# Changes to a minibinder against a ChsH2 OB-fold protein

The target is a ChsH2 C-terminal OB-fold domain-containing protein from Halobacteria.

Target sequence: MSESPPRFPATRCADCGLLYGHEAYICRECGSETFAEAPLDGTGTVYARTTIRVPGSDQQGEEPFEVAVVDVGGEETVRVTARLEENPELGPDDPVEFVDRRDGVFYFRAA

Starting binder sequence: DINSEIIFKGLLAFLYLLEKTGKKGSVDITFFFSKDGALIEVSGKDRKILEELKKVLEKFLPNYPVRIN

Predicted starting complex, target first:
Amino acid sequence: MSESPPRFPATRCADCGLLYGHEAYICRECGSETFAEAPLDGTGTVYARTTIRVPGSDQQGEEPFEVAVVDVGGEETVRVTARLEENPELGPDDPVEFVDRRDGVFYFRAA
Amino acid sequence: DINSEIIFKGLLAFLYLLEKTGKKGSVDITFFFSKDGALIEVSGKDRKILEELKKVLEKFLPNYPVRIN
Repeated sequence: MSESPPRFPATRCADCGLLYGHEAYICRECGSETFAEAPLDGTGTVYARTTIRVPGSDQQGEEPFEVAVVDVGGEETVRVTARLEENPELGPDDPVEFVDRRDGVFYFRAA
Repeated sequence: DINSEIIFKGLLAFLYLLEKTGKKGSVDITFFFSKDGALIEVSGKDRKILEELKKVLEKFLPNYPVRIN
């Protein structure tokens, strides 16, 4: 049996159920300040990708890096900004899986 | 630091554009930092998306020139 990816650590408004990928402290629908953990299936798809380039910085390891926008989850999904491990050649609609969160940044890999 | 804030706002501009347009795609955003400020350059295959991204970048980062390459 292959390993399942870790579940994505989404949150949900405790009062109205609105789902959040990035943490929120006040629900934009009902104004609740109470949120519960709502882990989602860790599978997702790339929605969009951008490459960030910073040339001419004083040679301090400024390699281009890619930021992906990912729709993660199962029947319910959230759209989040993430980094891609190992910078695979991924584009829109390609499958990914959640790896973990490091310093507040979500990481995904090719699935 | 200020360069990281500029890069972050550039990323936010891209995310805002994706939500407003619903378009999927890939763009490159290049930041040229210097002692005199920053220059932002956008490139990719879809010129319409780049023109729209330039407008959003100018709104989010009003003190920095933005060019399409």

All structures here, and all verdicts on whether binding rises, falls or holds, are computed rather than measured.

## The binder's first helix and first strand

Trial 1. Is p.Leu11Ile an upgrade over the starting binder?

Result: Yes, it is a predicted upgrade, and this variant becomes the current lead. In the binder's first helix, Leu11 rests against target Val67, whereas Ile11 also reaches target Ile52 and Phe65. Branching closer to the backbone seems to suit this hydrophobic patch. Elsewhere, binder Ser26 gains contact with target Arg49, and binder Asp28 forms a hydrogen bond to target Thr51.

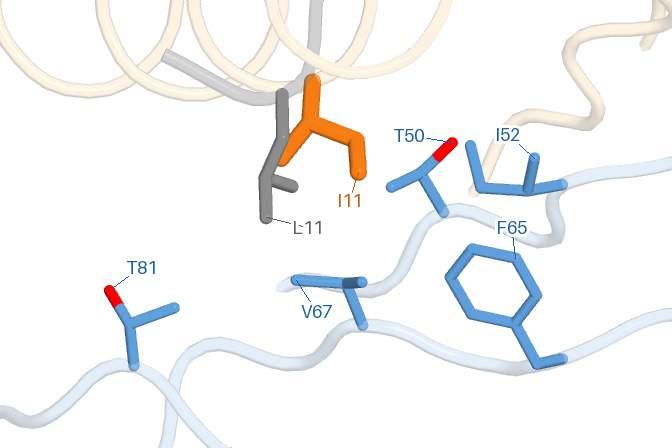
Close-up of p.Leu11Ile, with the old side chain gray, the new one orange, and target residues including Ile52, Phe65 and Val67 blue. Throughout, dashed lines are the polar contacts of just the one model drawn; the description keeps to bonds found in a majority of the models.

Trial 2. Can you tell me whether p.Ser26Tyr damages the interface?

Result: Yes, binding is predicted to suffer, so Ser26 stays. On the binder's first strand, serine touches target Arg49. Tyrosine keeps that contact and adds packing and a hydrogen bond with target Thr51. The contacts do not explain the decline, a reminder that touching more of the target need not improve a design.

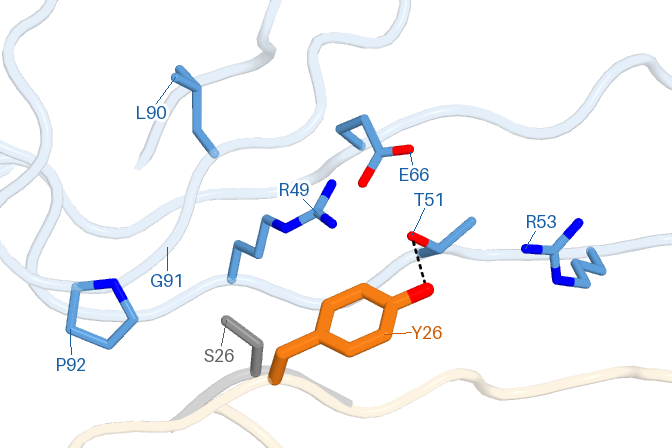
The p.Ser26Tyr site with target Arg49, Thr51, Arg53 and Pro92.

Trial 3. Could p.Val27Arg cost the binder some of its grip?

Result: Yes, the modelled grip loosens greatly, and the current lead stands. Binder Val27 lies against target Thr50 and pairs with the target's strand through backbone hydrogen bonds to Arg49 and Thr51. Arginine keeps only the Arg49 bond and instead meets target Tyr47, Ala48 and Pro92. The binder shifts, making some new contacts, but its Lys24 loses hold of target Tyr47, Pro92 and Asp93. A long, charged side chain probably cannot fit where valine sits.

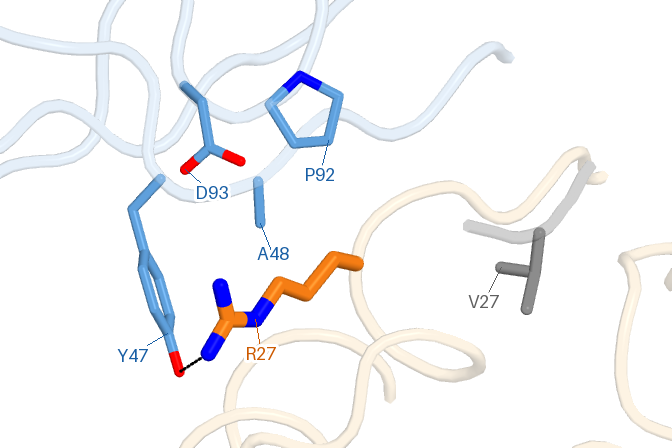
The p.Val27Arg site with target Tyr47, Ala48, Pro92 and Asp93, the old binder laid onto the new pose.

Trial 4. Would p.Phe14Ile make the design bind any differently from the current lead?

Result: Yes, it is predicted to bind far more weakly, and the change is dropped. From the binder's helix, Phe14 covers target Ala48, Arg49 and Thr50. The isoleucine variant cannot be placed reliably on the target, so its contacts are unknown. A smaller, branched side chain plausibly fails to replace the ring's broad face.

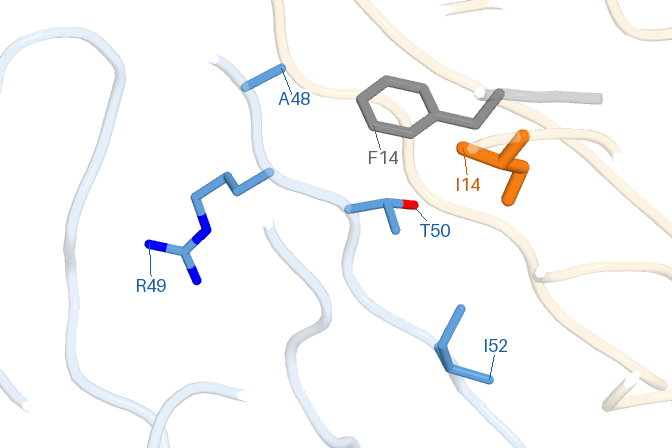
The p.Phe14Ile site with target Ala48, Arg49, Thr50 and Ile52.

## The binder's loop and the segments it joins

Trial 5. What verdict would you give p.Gly25Ile?

Result: Very favourable; predicted binding goes up sharply, and this variant becomes the current lead. Both residues at this binder loop position make the same backbone hydrogen bond with target Arg49, while binder Asp28 loses its bond to target Thr51. The contacts therefore do not account for the gain. One possibility is that replacing flexible glycine steadies the backbone in an extended shape suited to strand pairing.

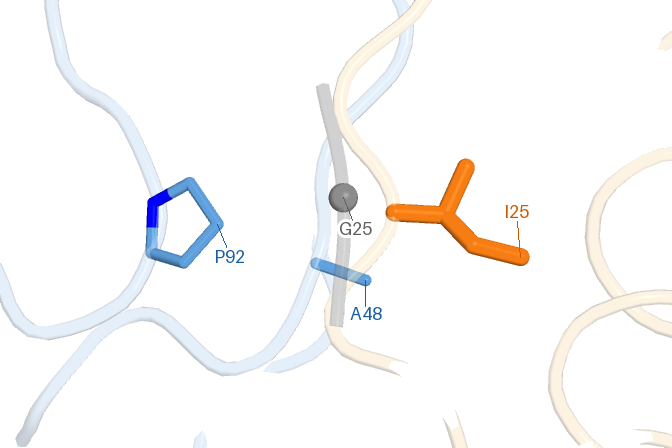
The p.Gly25Ile site with target Ala48 and Pro92.

Trial 6. Is p.Val27Asp an upgrade over the current lead?

Result: No, it is a severe predicted downgrade, so Val27 stays. Valine supplies backbone bonds to target Arg49, Thr50 and Thr51 and nestles against Thr50. With aspartate, no dependable arrangement of the complex emerges. Aspartate is a poor strand former and costly to bury, and together with the arginine result this suggests that the site prefers a compact, uncharged residue.

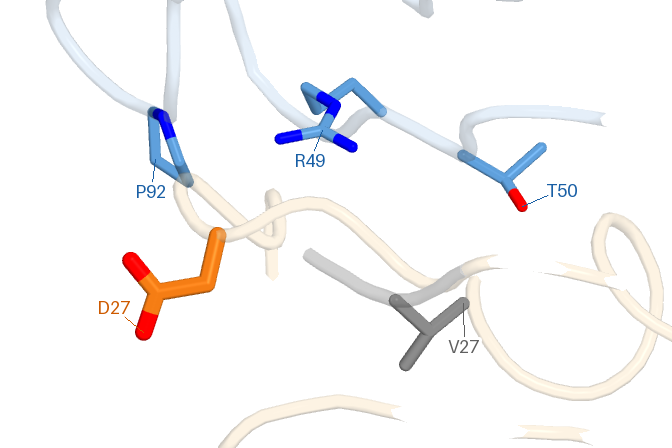
The p.Val27Asp site with target Arg49, Thr50 and Pro92, the variant laid onto the earlier design's pose.

Trial 7. Can you say whether p.Ile7Asn harms the interface?

Result: Yes, binding is expected to suffer, and the change is not kept. Ile7, in the binder's helix, only grazes target Ile52, Val54 and Phe65. Asparagine sits more firmly against Phe65, and binder Phe31 gains contact with target Val54. These gains do not explain the outcome, but a polar amide may be a poor match for such hydrophobic surroundings.

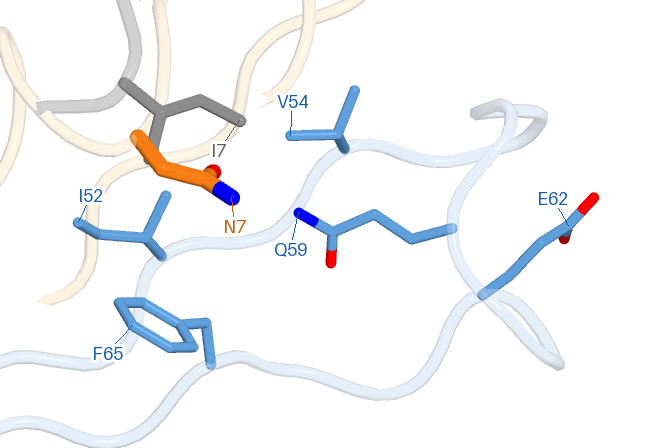
The p.Ile7Asn site with target Ile52, Val54 and Phe65.

Trial 8. Could p.Lys24Ala cost the binder some of its hold on the target?

Result: Yes, the predicted hold loosens, so Lys24 stays. This binder loop residue lies along target Tyr47, Pro92 and Asp93, forming a salt bridge with the last. Alanine reaches only Pro92, although binder Asp28 regains its hydrogen bond to target Thr51. A methyl group is probably too short here, but this trial alone cannot separate lost packing from lost charge.

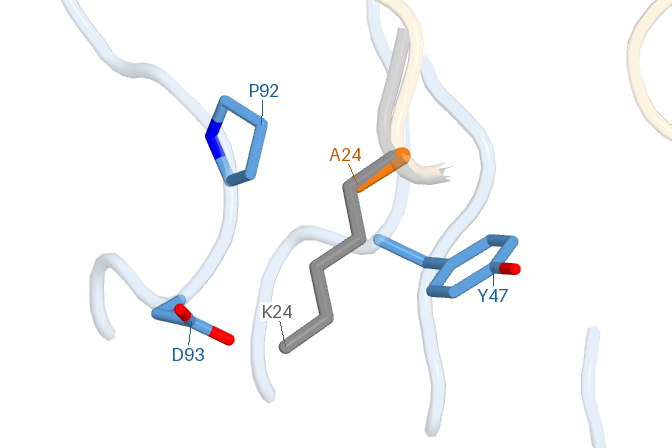
The p.Lys24Ala site with target Tyr47, Pro92 and Asp93.

## Along the target strand from Tyr47 to Arg53

Trial 9. Would p.Phe14Asp leave the design binding any differently?

Result: Yes, far more weakly in the prediction, and the current lead stands. Where binder Phe14 spans target Ala48, Arg49 and Thr50, aspartate touches only Thr50, to which it hydrogen-bonds. Binder Ile29 also gains contact with that threonine, while binder Val27 loses its backbone bond to it. As with isoleucine at this position, losing the wide aromatic surface is the likely problem.

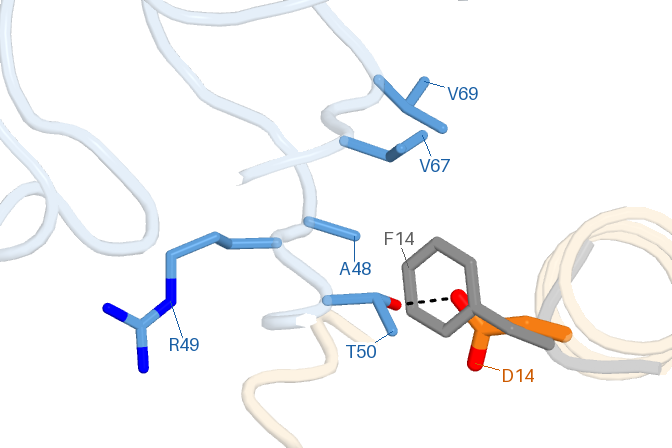
The p.Phe14Asp site with target Ala48, Arg49, Thr50, Val67 and Val69.

Trial 10. What is the verdict on p.Asp28Pro?

Result: Very unfavourable; computed binding falls steeply, so Asp28 stays. In the binder's strand, aspartate forms salt bridges with target Arg49 and Arg53, whereas proline merely leans on Arg53. Next door, binder Val27 loses its backbone pairing with target Arg49 and Thr51, and binder Phe14 loses contact with target Ala48. Proline's ring restricts the backbone, so it probably distorts the strand as well as removing the charge.

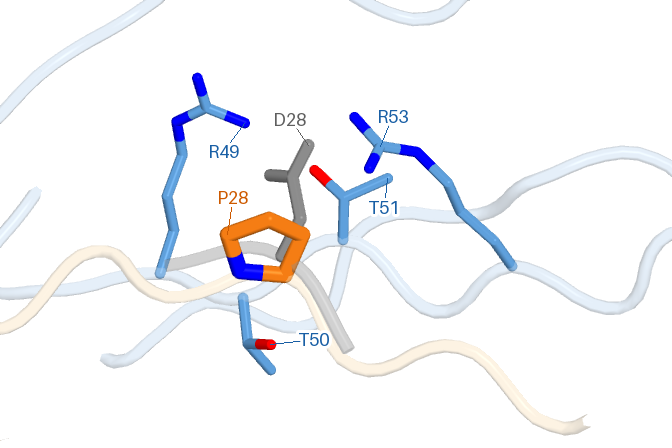
The p.Asp28Pro site with target Arg49, Thr50, Thr51 and Arg53.

Trial 11. Is p.Leu18Val an upgrade over the current lead?

Result: Yes, it is a predicted upgrade, and it joins p.Leu11Ile + p.Gly25Ile in the current lead. Leu18, in the binder's helix, touches target Tyr47, Ala48 and Val69. Valine keeps Tyr47 and Ala48 but no longer reaches Val69. A lost contact is no explanation for a gain, though the shorter side chain may let the helix settle more comfortably against the target.

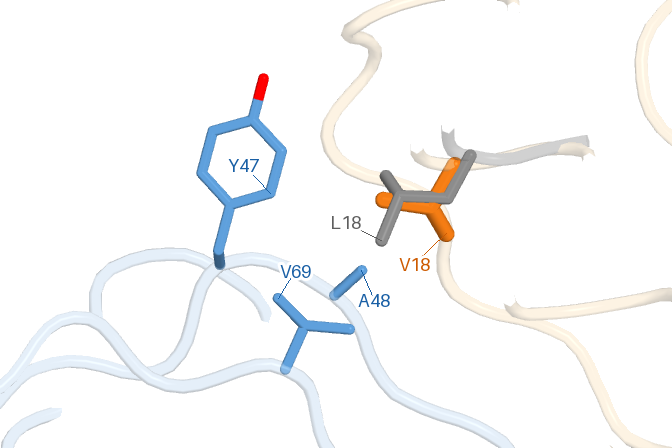
The p.Leu18Val site with target Tyr47, Ala48 and Val69.

## The binder's loop beside target Tyr47

Trial 12. Can you tell me whether p.Gly22Lys damages the interface?

Result: No, binding is predicted to hold, and the current lead keeps Gly22. Binder position 22 hydrogen-bonds to target Tyr47 through its backbone with either residue. Lysine's side chain adds no contact, which probably explains why it makes so little difference.

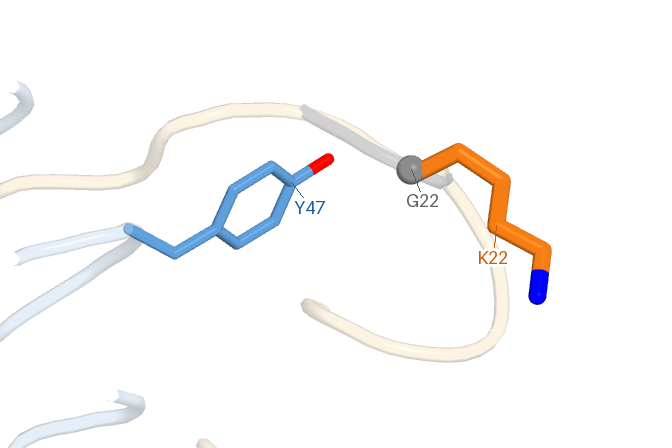
The p.Gly22Lys site with target Tyr47.

Trial 13. Could p.Lys24Tyr cost the binder some of its grip?

Result: Yes, the modelled grip loosens a great deal, and the change is dropped. Tyrosine still touches target Tyr47 and Pro92 but lacks lysine's packing and salt bridge with target Asp93. Nearby, binder Lys23 gains a backbone bond to target Tyr47, binder Ser26 parts from target Pro92, and binder Val27 loses a backbone bond to target Arg49. The bulky, rigid ring may push the loop and the start of the strand out of position.

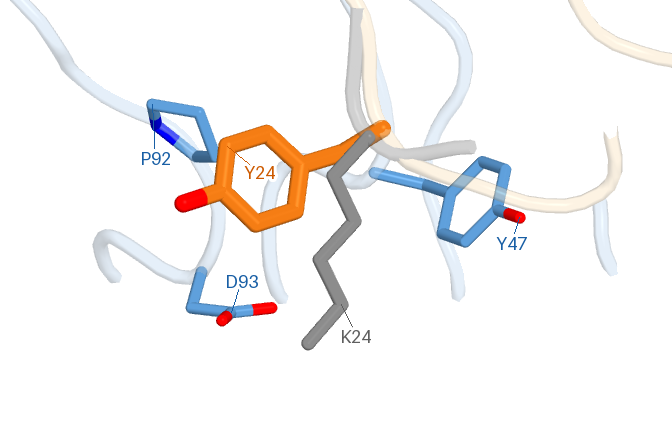
The p.Lys24Tyr site with target Tyr47, Pro92 and Asp93.

Trial 14. Would p.Lys24Met make the design bind any differently from the current lead?

Result: No, predicted binding is essentially the same, and Lys24 stays. Methionine preserves the contacts with target Tyr47 and Pro92 while giving up target Asp93, so the salt bridge appears dispensable. Set beside alanine and tyrosine, this suggests that binder position 24 mainly needs a long, slender, flexible side chain.

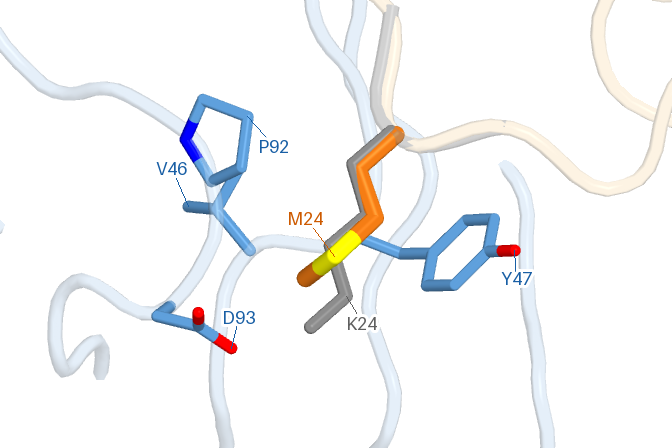
The p.Lys24Met site with target Val46, Tyr47, Pro92 and Asp93.

Trial 15. What verdict would you give p.Lys23Ile?

Result: Neutral; computed binding is flat, and the change is not carried forward. Binder Lys23 only brushes target Tyr47 and Ala48, and isoleucine just skims Tyr47. The position seems too peripheral for a swap from charged to hydrophobic to matter.

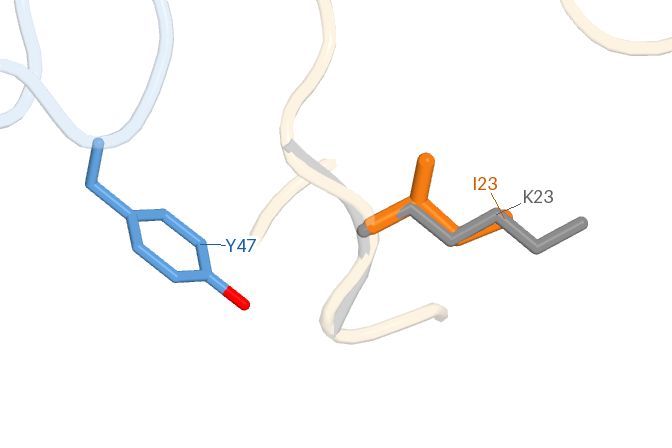
The p.Lys23Ile site with target Tyr47.

Trial 16. Is p.Gly22Ser an upgrade over the current lead?

Result: No, it is predicted to be a sideways move, so Gly22 stays. Serine retains the backbone hydrogen bond from the binder's loop to target Tyr47 and adds nothing further. As with lysine, the backbone appears to do the work at this position.

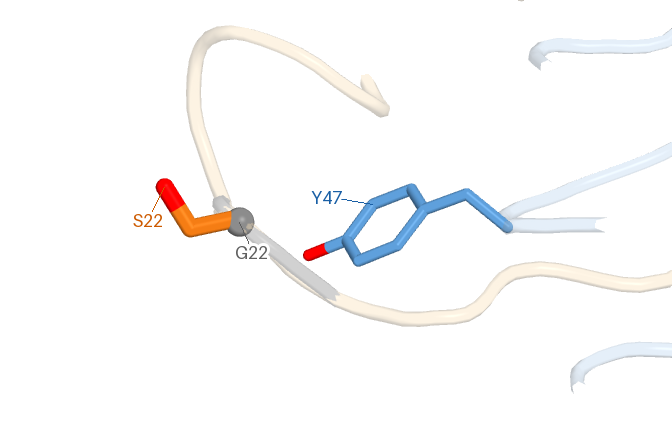
The p.Gly22Ser site with target Tyr47.

## The interface as a whole

The best design overall carries p.Leu11Ile + p.Leu18Val + p.Gly25Ile and is predicted to bind far better than the starting binder, with a confidently modelled interface.

Final binder sequence: DINSEIIFKGILAFLYLVEKTGKKISVDITFFFSKDGALIEVSGKDRKILEELKKVLEKFLPNYPVRIN

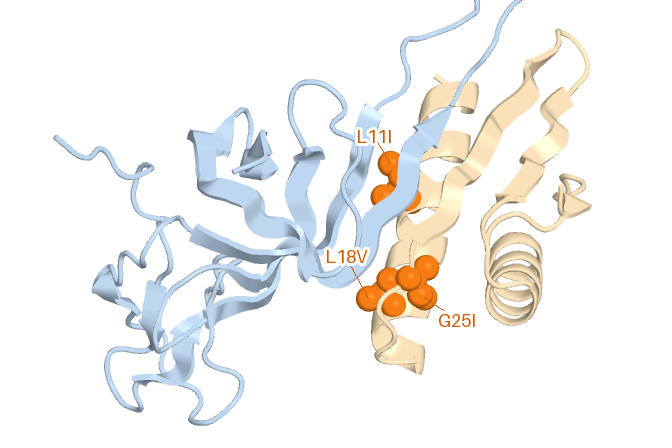
The whole final complex, with the target pale blue, the binder pale orange, and the side chains that differ from the start as orange spheres.

What does this target want from a binder?

The predictions favour a binder strand that pairs with the target's own, with the backbones of binder residues 25, 27, 29 and 31 bonding along target Arg49, Thr51 and Arg53. On the binder, they prefer isoleucine to glycine at 25, serine to tyrosine at 26 and a compact, nonpolar valine at 27, while Asp28 faces the target's arginines. Binder residues 29 to 33 extend the interface over target Ile52 to Pro55, though no trial tests them.

In the binder's helix, the predictions favour hydrophobic side chains of particular shapes: aromatic Phe14 across target Ala48 to Thr50, Ile11 against target Ile52, Phe65 and Val67 with binder Ile7 at the rim, and a small Val18 beside target Tyr47 and Ala48. In the binder's loop, position 24 does best with a long, flexible residue such as lysine or methionine, while 22 and 23 tolerate the changes tried.

The predictions argue against giving the binder arginine or aspartate at 27, proline at 28, isoleucine or aspartate in place of the ring at 14, a polar amide at 7, or a very short or bulky aromatic side chain at 24.